# Side-chain swaps in a minibinder for grapevine eS1y

The target was small ribosomal subunit protein eS1y from Vitis vinifera.

Target sequence: AVGKNKRISKGKKGGKKKAADPFAKKDWYDIKAPSIFSVRNVGKTLVSRTQGTKIASEGLKHRVFEISLADLQNDEDHAYRKIRLRAEDVQGKNVLTNFWGMDFTTDKLRSLVRKWQTLIEAHVDVKTTDNYTLRMFCIAFTKKRQNQNKKTSYAQSSQIRQIRRKMREIMTTQAASCDLKELVRKFIPEMIGREIEKATSSIYPLQNVFIRKVKILKAPKFDLGKLMEACSW

Starting minibinder: EDSFLFRLPNGFAARILRFRNSGGKKYMYFVPVADKDDRVHQRNVSSKRKLSRRELKRIAERIVREAQ

The predicted pose of the binder on its target:
């Protein structure tokens, strides 16, 4: 019985007696990123083999993979963002994925929060032209003016409200005017953050304006033709 | 040597694959973590240095905590 035989779960191959490998009946499948990203082959995942009534492709669908944007773009300047990709289809031993979200690393967030400045956050729920419903989170920080002698750069609450309103407006406009593919194209170079920074400068100068998190709330019905078009397979 | 198996709390398990990227500049780790029901949560992690077995276990354990 298992309770009487609790020895060994060695992390090395070649132990004399070894508990059953929970991965023995699984194969590695390749993960393919959407074509908007420079790097298409982003790793492998384990799938139970098709056997009996279990189909390997069904075990894969809707898995979520978290990957550094630096690895997706082969550019370490993007290392502060993590991308979530969701498995949508299986073609042979390839898992085709679509964008499923984005978040900052904990280290990046920690580095942005500093004394003597106001942290301003806003979020919106928005629907793209191809019917993805998503939530976008923007973060921004007040900036010390050139030649400022004061230690603190705190915005007044009325200014914070005006800035949040503008943040929401710009996020909504930018996301609602394009499909998901084009929206992700805007995320990569931080276009939306730059636009927000420009639009709010007359209210209070800001720095470190980023879209720090994106969540997909609802996806449209799966369409293989659209997935293949988006991925340029 | 390039693969690491961990048994984790609450019936989770991880089999981590180490890989050098094509430029040889980084080690890539594919960290699939499976529960008893064969649901898999995965993170891909890269590092300029080899991560120790303890560091890899900690990453897998973080995935477990986030999945619960």
């Amino acid at each position: 019985a298992v309770g009487k035989n609790k020895r060994i779960s060695k992390g090395k191959k070649g132990g004399k007696k070894k508990a059953a490998d929970p991965f023995a009946k699984k194969d590695w499948y390749d993960i393919k990123a959407p074509s908007i990203f420079s790097v298409r082959n982003v790793g492998k995942t384990l799938v139970s083999r098709t056997q009996g009534t279990k189909i390997a492709s069904e075990g894969l669908k809707h898995r979520v993979f978290e990957i550094s944007l630096a690895d997706l773009q082969n550019d370490e300047d993007h290392a502060y963002r993590k991308i979530r990709l969701r498995a949508e289809d299986v073609q042979g031993k390839n898992v085709l994925t679509n964008f499923w979200g984005m978040d900052f690393t904990t280290d990046k967030l920690r580095s942005l929060v500093r004394k003597w400045q106001t942290l301003i956050e806003a979020h919106v729920d928005v629907k793209t032209t191809d019917n993805y419903t998503l939530r976008m989170f923007c973060i921004a920080f007040t900036k010390k003016r050139q030649n400022q002698n004061k230690k603190t750069s705190y915005a007044q609450s009325s200014q914070i409200r005006q800035i949040r309103r503008k943040m929401r407006e710009i996020m909504t406009t930018q996301a609602a005017s394009c499909d998901l593919k084009e929206l992700v194209r805007k995320f990569i170079p931080e276009m939306i953050g730059r636009e927000i920074e420009k639009a709010t400068s007359s209210i209070y100068p800001l720095q470190n304006v980023f879209i720090r998190k994106v969540k997909i709330l609802k996806a449209p019905k799966f369409d293989l033709g659209k997935l293949m078009e988006a991925c340029s397979w | 040597e390039d693969s690491f198996l961990f048994r984790l709390p609450n019936g989770f398990a991880a089999r981590i694959l180490r890989f050098r990227n094509s430029g040889g500049k980084k080690y890539m780790y594919f960290v699939p973590v499976a529960d008893k029901d064969d649901r898999v949560h995965q993170r891909n992690v890269s590092s300029k240095r080899k991560l120790s077995r303890r560091e890899l276990k900690r990453i897998a354990e973080r995935i477990v905590r986030e999945a619960q």

All structures and binding effects described here were computed, and none was measured.

## The binder's sheet and target Arg63

The first design combined Phe19Trp with Lys48Leu and was predicted to be advantageous. Neither binder position, 19 on the second strand or 48 in a loop, had a steady target contact before or after. The binder shifted on the target, but the contacts did not explain the gain. This design became the reference, the best so far and the base for further swaps.

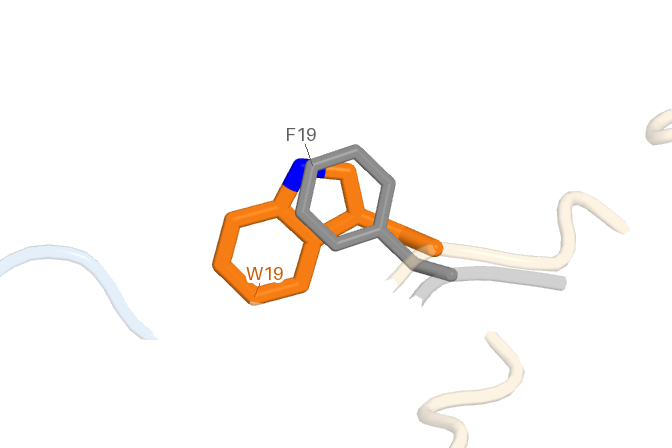
Phe19Trp, with the old side chain gray and the new one orange; target residues, blue in other close-ups, are too distant to appear. Throughout, dashed lines are the polar contacts of just the one model drawn; the description keeps to bonds found in a majority of the models.

Arg7Leu, Phe30His and Val40Tyr together were predicted to be damaging. Binder Leu7 lay against target Pro22, where arginine had only grazed Ala19 and Ala20. Tyr40 kept valine's contact with target Arg63 and added Leu46 and a hydrogen bond to Lys26. However, His30 lost the old ring's contact with target Lys44, and binder Arg43 came near the like charge of target Arg84. Those costs may have outweighed the gains.

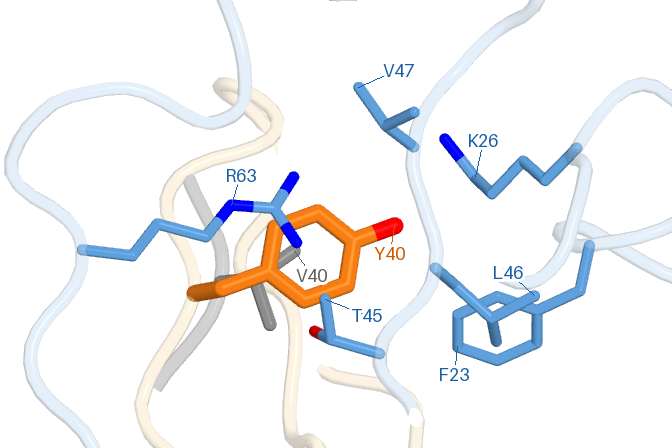
Val40Tyr among target Phe23, Lys26, Leu46 and Arg63.

On its own, Val40Trp was predicted to be tolerated, leaving the reference unchanged. From the fourth strand, the large ring touched target Phe23, Lys26 and Leu46 as well as Arg63. Meanwhile, binder Asp38 lost its salt bridge to target Lys26, and binder Ala13 and Ala34 lost packing, so the swap seemed to trade one set of contacts for another.

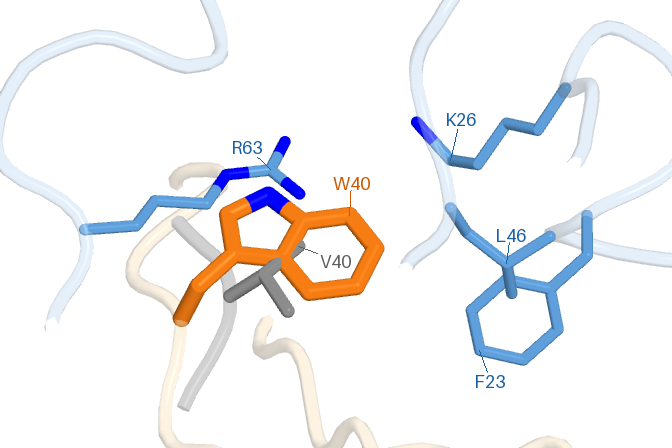
Val40Trp beside target Phe23, Lys26, Leu46 and Arg63.

## Salt bridges and the polar fourth strand

The prediction for Arg15Ile, Lys26Arg and Asp38Arg was severely damaging. In the reference, binder Arg15 paired with target Asp21, binder Lys26 with target Asp71 and Glu76, and binder Asp38 with target Lys26. The variant could not be placed reliably, so its contacts were unknown. Reversing a charge that faced a lysine was a plausible cause, though it was not tested alone.

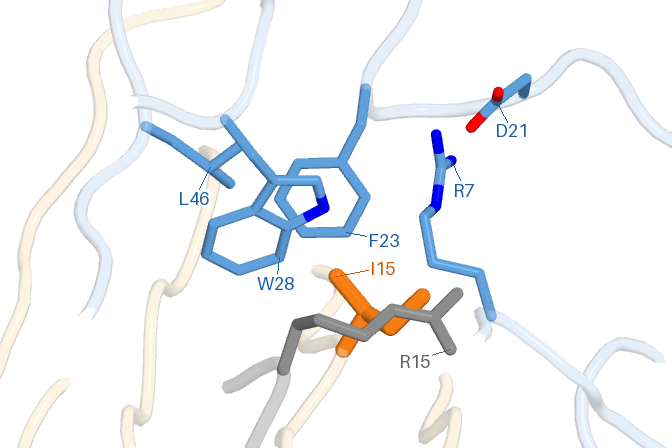
Arg15Ile with target Asp21, Phe23, Trp28 and Leu46.

Gln42Tyr, Asn44Thr and Ser46Asn, all on the fourth strand, were predicted to be highly damaging. The original side chains had hydrogen-bonded to the target: Gln42 to Thr45 and the Lys44 backbone, Asn44 to the Val42 backbone, and Ser46 to Asp71. Again, no trustworthy arrangement emerged. Hydrogen bonds depend on reach and angle, so changing these neighbours together may have disturbed too much.

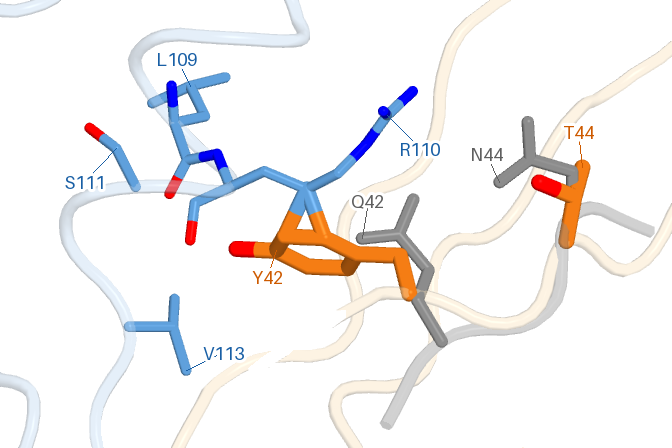
Gln42Tyr and Asn44Thr, with the old binder laid onto the new pose near target Leu109, Arg110, Ser111 and Val113.

## Around target Phe23, Trp28 and Lys44

A design carrying Phe30Ser, Pro32Tyr and Gln42Met was predicted to be advantageous and became the reference. On the third strand, Ser30 gave up the ring's contact with target Gly43 but hydrogen-bonded to the Lys44 backbone. Tyr32 exchanged target Trp28 for Phe23 and Lys26, while Met42 kept glutamine's packing without its hydrogen bonds. Binder Trp19 now settled against target Val42, Gly43 and Lys44, perhaps because the small serine left room. No single swap could take the credit.

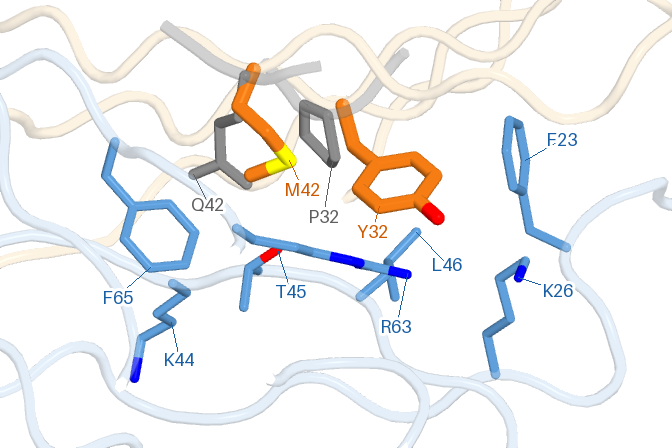
Gln42Met and Pro32Tyr with target Phe23, Lys26, Thr45, Leu46 and Phe65.

Next came Tyr32Pro, Ala34Ile and Met42Gln, which were predicted to be advantageous. Binder Pro32 returned to target Trp28, and Gln42 recovered its hydrogen bonds to target Thr45 and the Lys44 backbone. Where alanine had touched only target Phe23, Ile34 also reached Pro22 and Lys26, apparently covering the patch that tyrosine had vacated. Binder Arg15 lost its salt bridge to target Asp21, but all three swaps were carried forward.

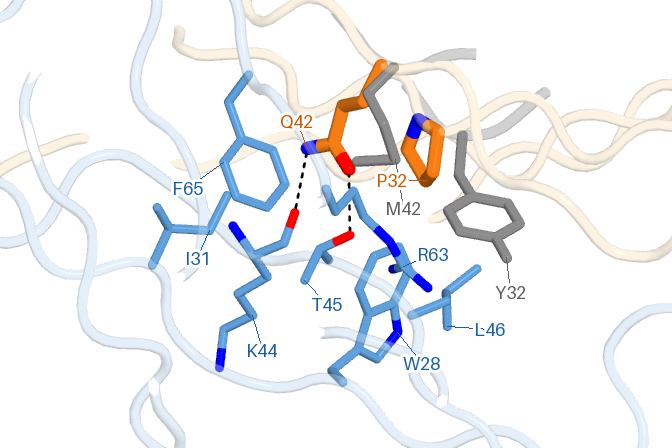
Met42Gln and Tyr32Pro with target Trp28, Lys44, Thr45, Leu46 and Phe65.

Ala13Thr, Lys26Arg and Ser30Leu were predicted to be neutral overall and were not kept. Binder Thr13 held target Pro22 but lost Phe23, and Arg26 paired with target Glu76 but no longer Asp71. Leu30 replaced serine's hydrogen bond with packing against target Trp28, Lys44 and Thr45. The pose moved, and the new contacts may have offset the losses.

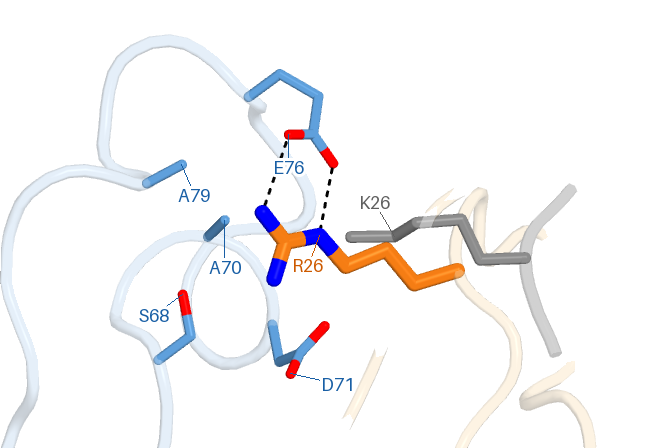
Binder Lys26Arg near target Ala70, Asp71 and Glu76.

The single swap Pro32Trp was predicted to be strongly damaging. Tryptophan retained proline's contacts with target Trp28 and Leu46 and added Lys44 and Thr45. Yet the binder shifted, Ser30 lost its hydrogen bond, and Ala13 and Val40 left target Phe23 and Arg63, respectively. Tyrosine had been accommodated here among different neighbours, so the larger ring was probably too much for this setting.

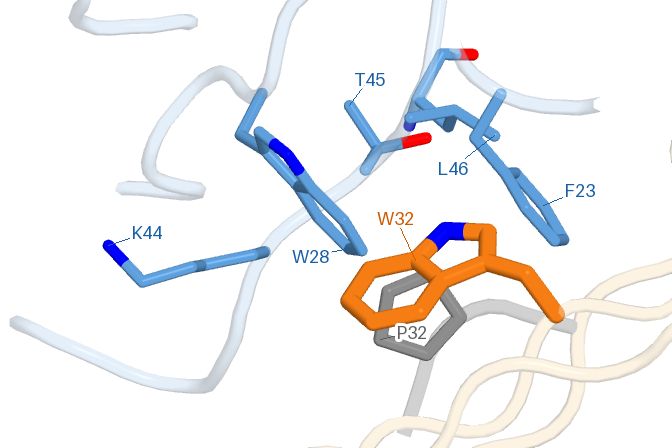
Pro32Trp among target Phe23, Trp28, Lys44, Thr45 and Leu46.

## Target Glu66, Asp71 and the Lys44 strand

Arg43Lys alone was predicted to be advantageous and entered the reference. On the binder's fourth strand, both side chains lay against target Glu66 and formed a salt bridge with it. Lysine's more compact charged group may have fitted better, but the contacts showed no difference.

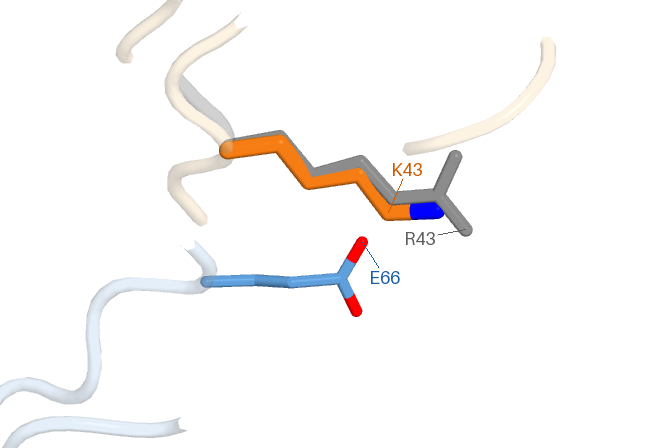
Arg43Lys beside target Glu66.

Pairing Leu5Tyr with Ser30Tyr was predicted to be very damaging. On the first strand, Tyr5 added target Pro22 to leucine's Phe23 contact. Tyr30 rested on target Gly43 and Lys44 without serine's backbone hydrogen bond, while binder Arg15 and Leu17 lost target Trp28 and Lys44, respectively. A ring at position 30 may have displaced its neighbours.

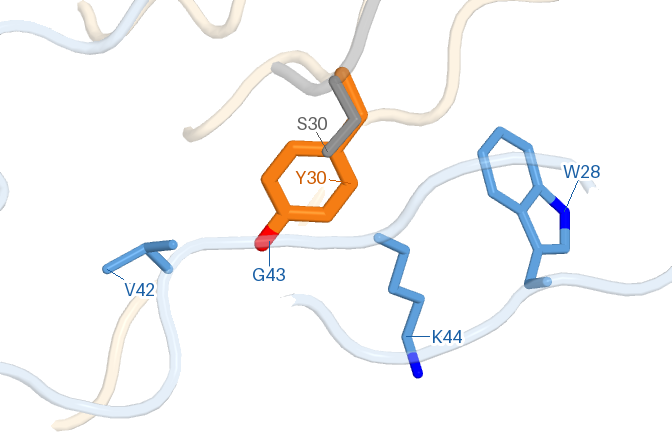
Ser30Tyr with target Trp28, Val42, Gly43 and Lys44.

Met28Arg, Lys43Ala and Lys57Met made a design in which the predicted effect was damaging. Binder Arg28 turned a packing contact with target Asp71 into a salt bridge, and Met57, in the helix, reached target Arg7 where lysine had no steady partner. Ala43 still touched target Glu66 but could not pair with its charge, a loss that possibly outweighed both additions.

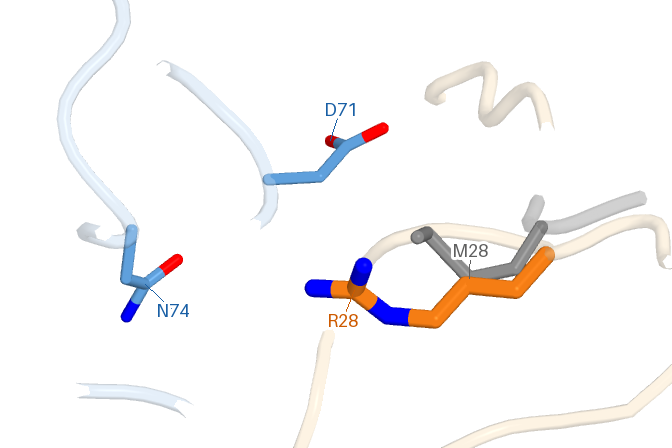
Met28Arg near target Asp71 and Asn74.

## The Pro22 loop and the strands near target Val42

Together, Ala13Asp and Ile34Trp were predicted to be damaging. Binder Ala13 had sat against target Pro22 and Phe23, whereas aspartate touched Val2 instead. Trp34 kept target Phe23 and gained Leu46 but lost Pro22 and Lys26, and binder Asp38 lost its salt bridge and hydrogen bond. Charge beside a nonpolar patch, excess bulk, or both could have been responsible.

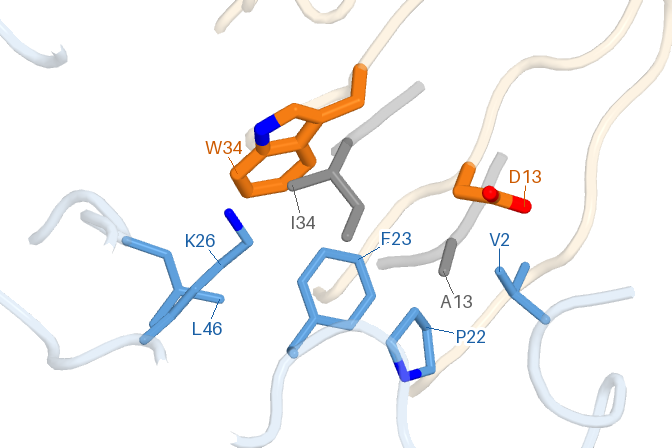
Ile34Trp and Ala13Asp with target Val2, Pro22, Phe23, Lys26 and Leu46.

Gln42Trp was predicted to be tolerated, with no clear change, and the reference stayed. Like glutamine, tryptophan lay against target Thr45 and Phe65 and hydrogen-bonded to the Lys44 backbone. It lost the hydrogen bond to Thr45, but extra packing against target Ile31 and Val42 may have compensated.

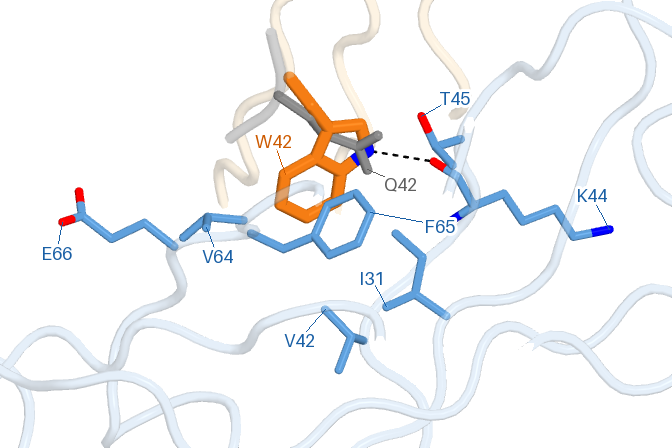
Gln42Trp among target Ile31, Val42, Lys44, Thr45 and Phe65.

For Ala13Val, Ser30Phe and Lys43Arg, the predicted effect was severely damaging. In a shifted pose, binder Val13 lost target Pro22, Phe30 touched target Gly43 instead of bonding to the Lys44 backbone, and Arg43 kept only the salt bridge to target Glu66. Binder Arg15, Leu17 and Trp19 also lost packing. Arginine had already fared worse than lysine at position 43, so it probably contributed.

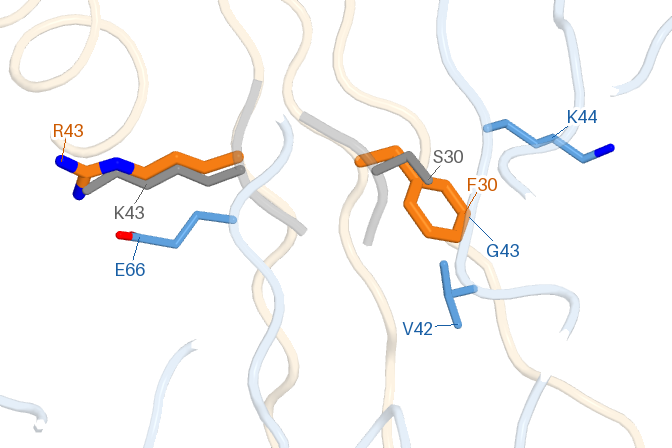
Ser30Phe and Lys43Arg with target Val42, Gly43, Lys44 and Glu66.

Lys26Arg with Ser30Phe was predicted to be damaging. Binder Arg26 kept the salt bridges to target Asp71 and Glu76 and added packing against Ala70 and Glu76. Phe30 lost serine's hydrogen bond and covered target Val42 and Gly43, while binder Trp19 lost Gly43. The two rings may have competed for the same surface.

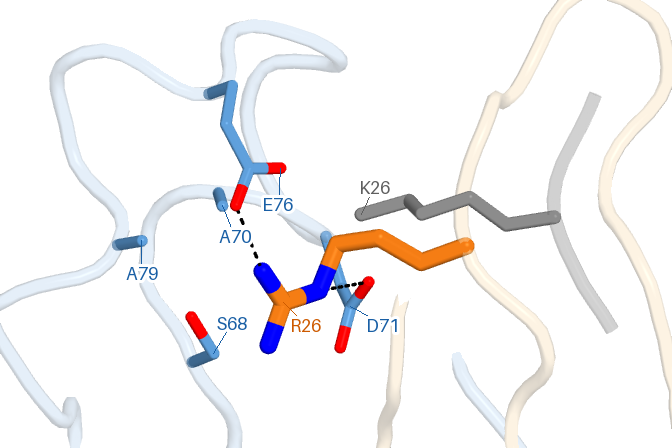
Binder Lys26Arg beside target Ser68, Ala70, Asp71 and Glu76.

## The whole interface

The best design overall was the reference established by Arg43Lys. It differed from the start by Phe19Trp, Phe30Ser, Ala34Ile, Arg43Lys and Lys48Leu, a combination predicted to be strongly advantageous.

Final sequence: EDSFLFRLPNGFAARILRWRNSGGKKYMYSVPVIDKDDRVHQKNVSSLRKLSRRELKRIAERIVREAQ

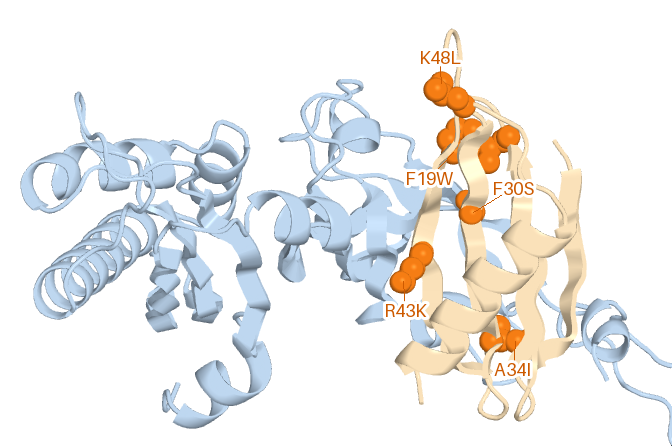
The final complex, with the target pale blue, the binder pale orange and side chains that differ from the start as orange spheres.

The predictions favored nonpolar cover for target Pro22, Phe23, Trp28 and Leu46, supplied by binder Leu5, Ala13, Leu17, Pro32 and Ile34, with Arg15 packing alongside. Near target Val42 to Lys44, they favored binder Trp19 together with a small hydrogen-bonding residue at 30, although leucine there was tolerated in one combination. Binder Gln42, Asn44 and Ser46 supplied further hydrogen bonds, and positions 40 and 42 each accepted tryptophan without benefit.

The favored charges were complementary: binder Lys26 facing target Asp71 and Glu76, binder Asp38 facing target Lys26, and lysine rather than arginine at binder position 43 facing target Glu66.

The clearest thing to avoid was tryptophan at binder position 32. Combined swaps also argued, less directly, against aromatic rings at 30, aspartate at 13 with tryptophan at 34, removing or reversing the charges at 38 and 43, and replacing Gln42, Asn44 and Ser46 at once. Larger side chains often touched more of the target without improving predicted binding, as their neighbours lost contacts.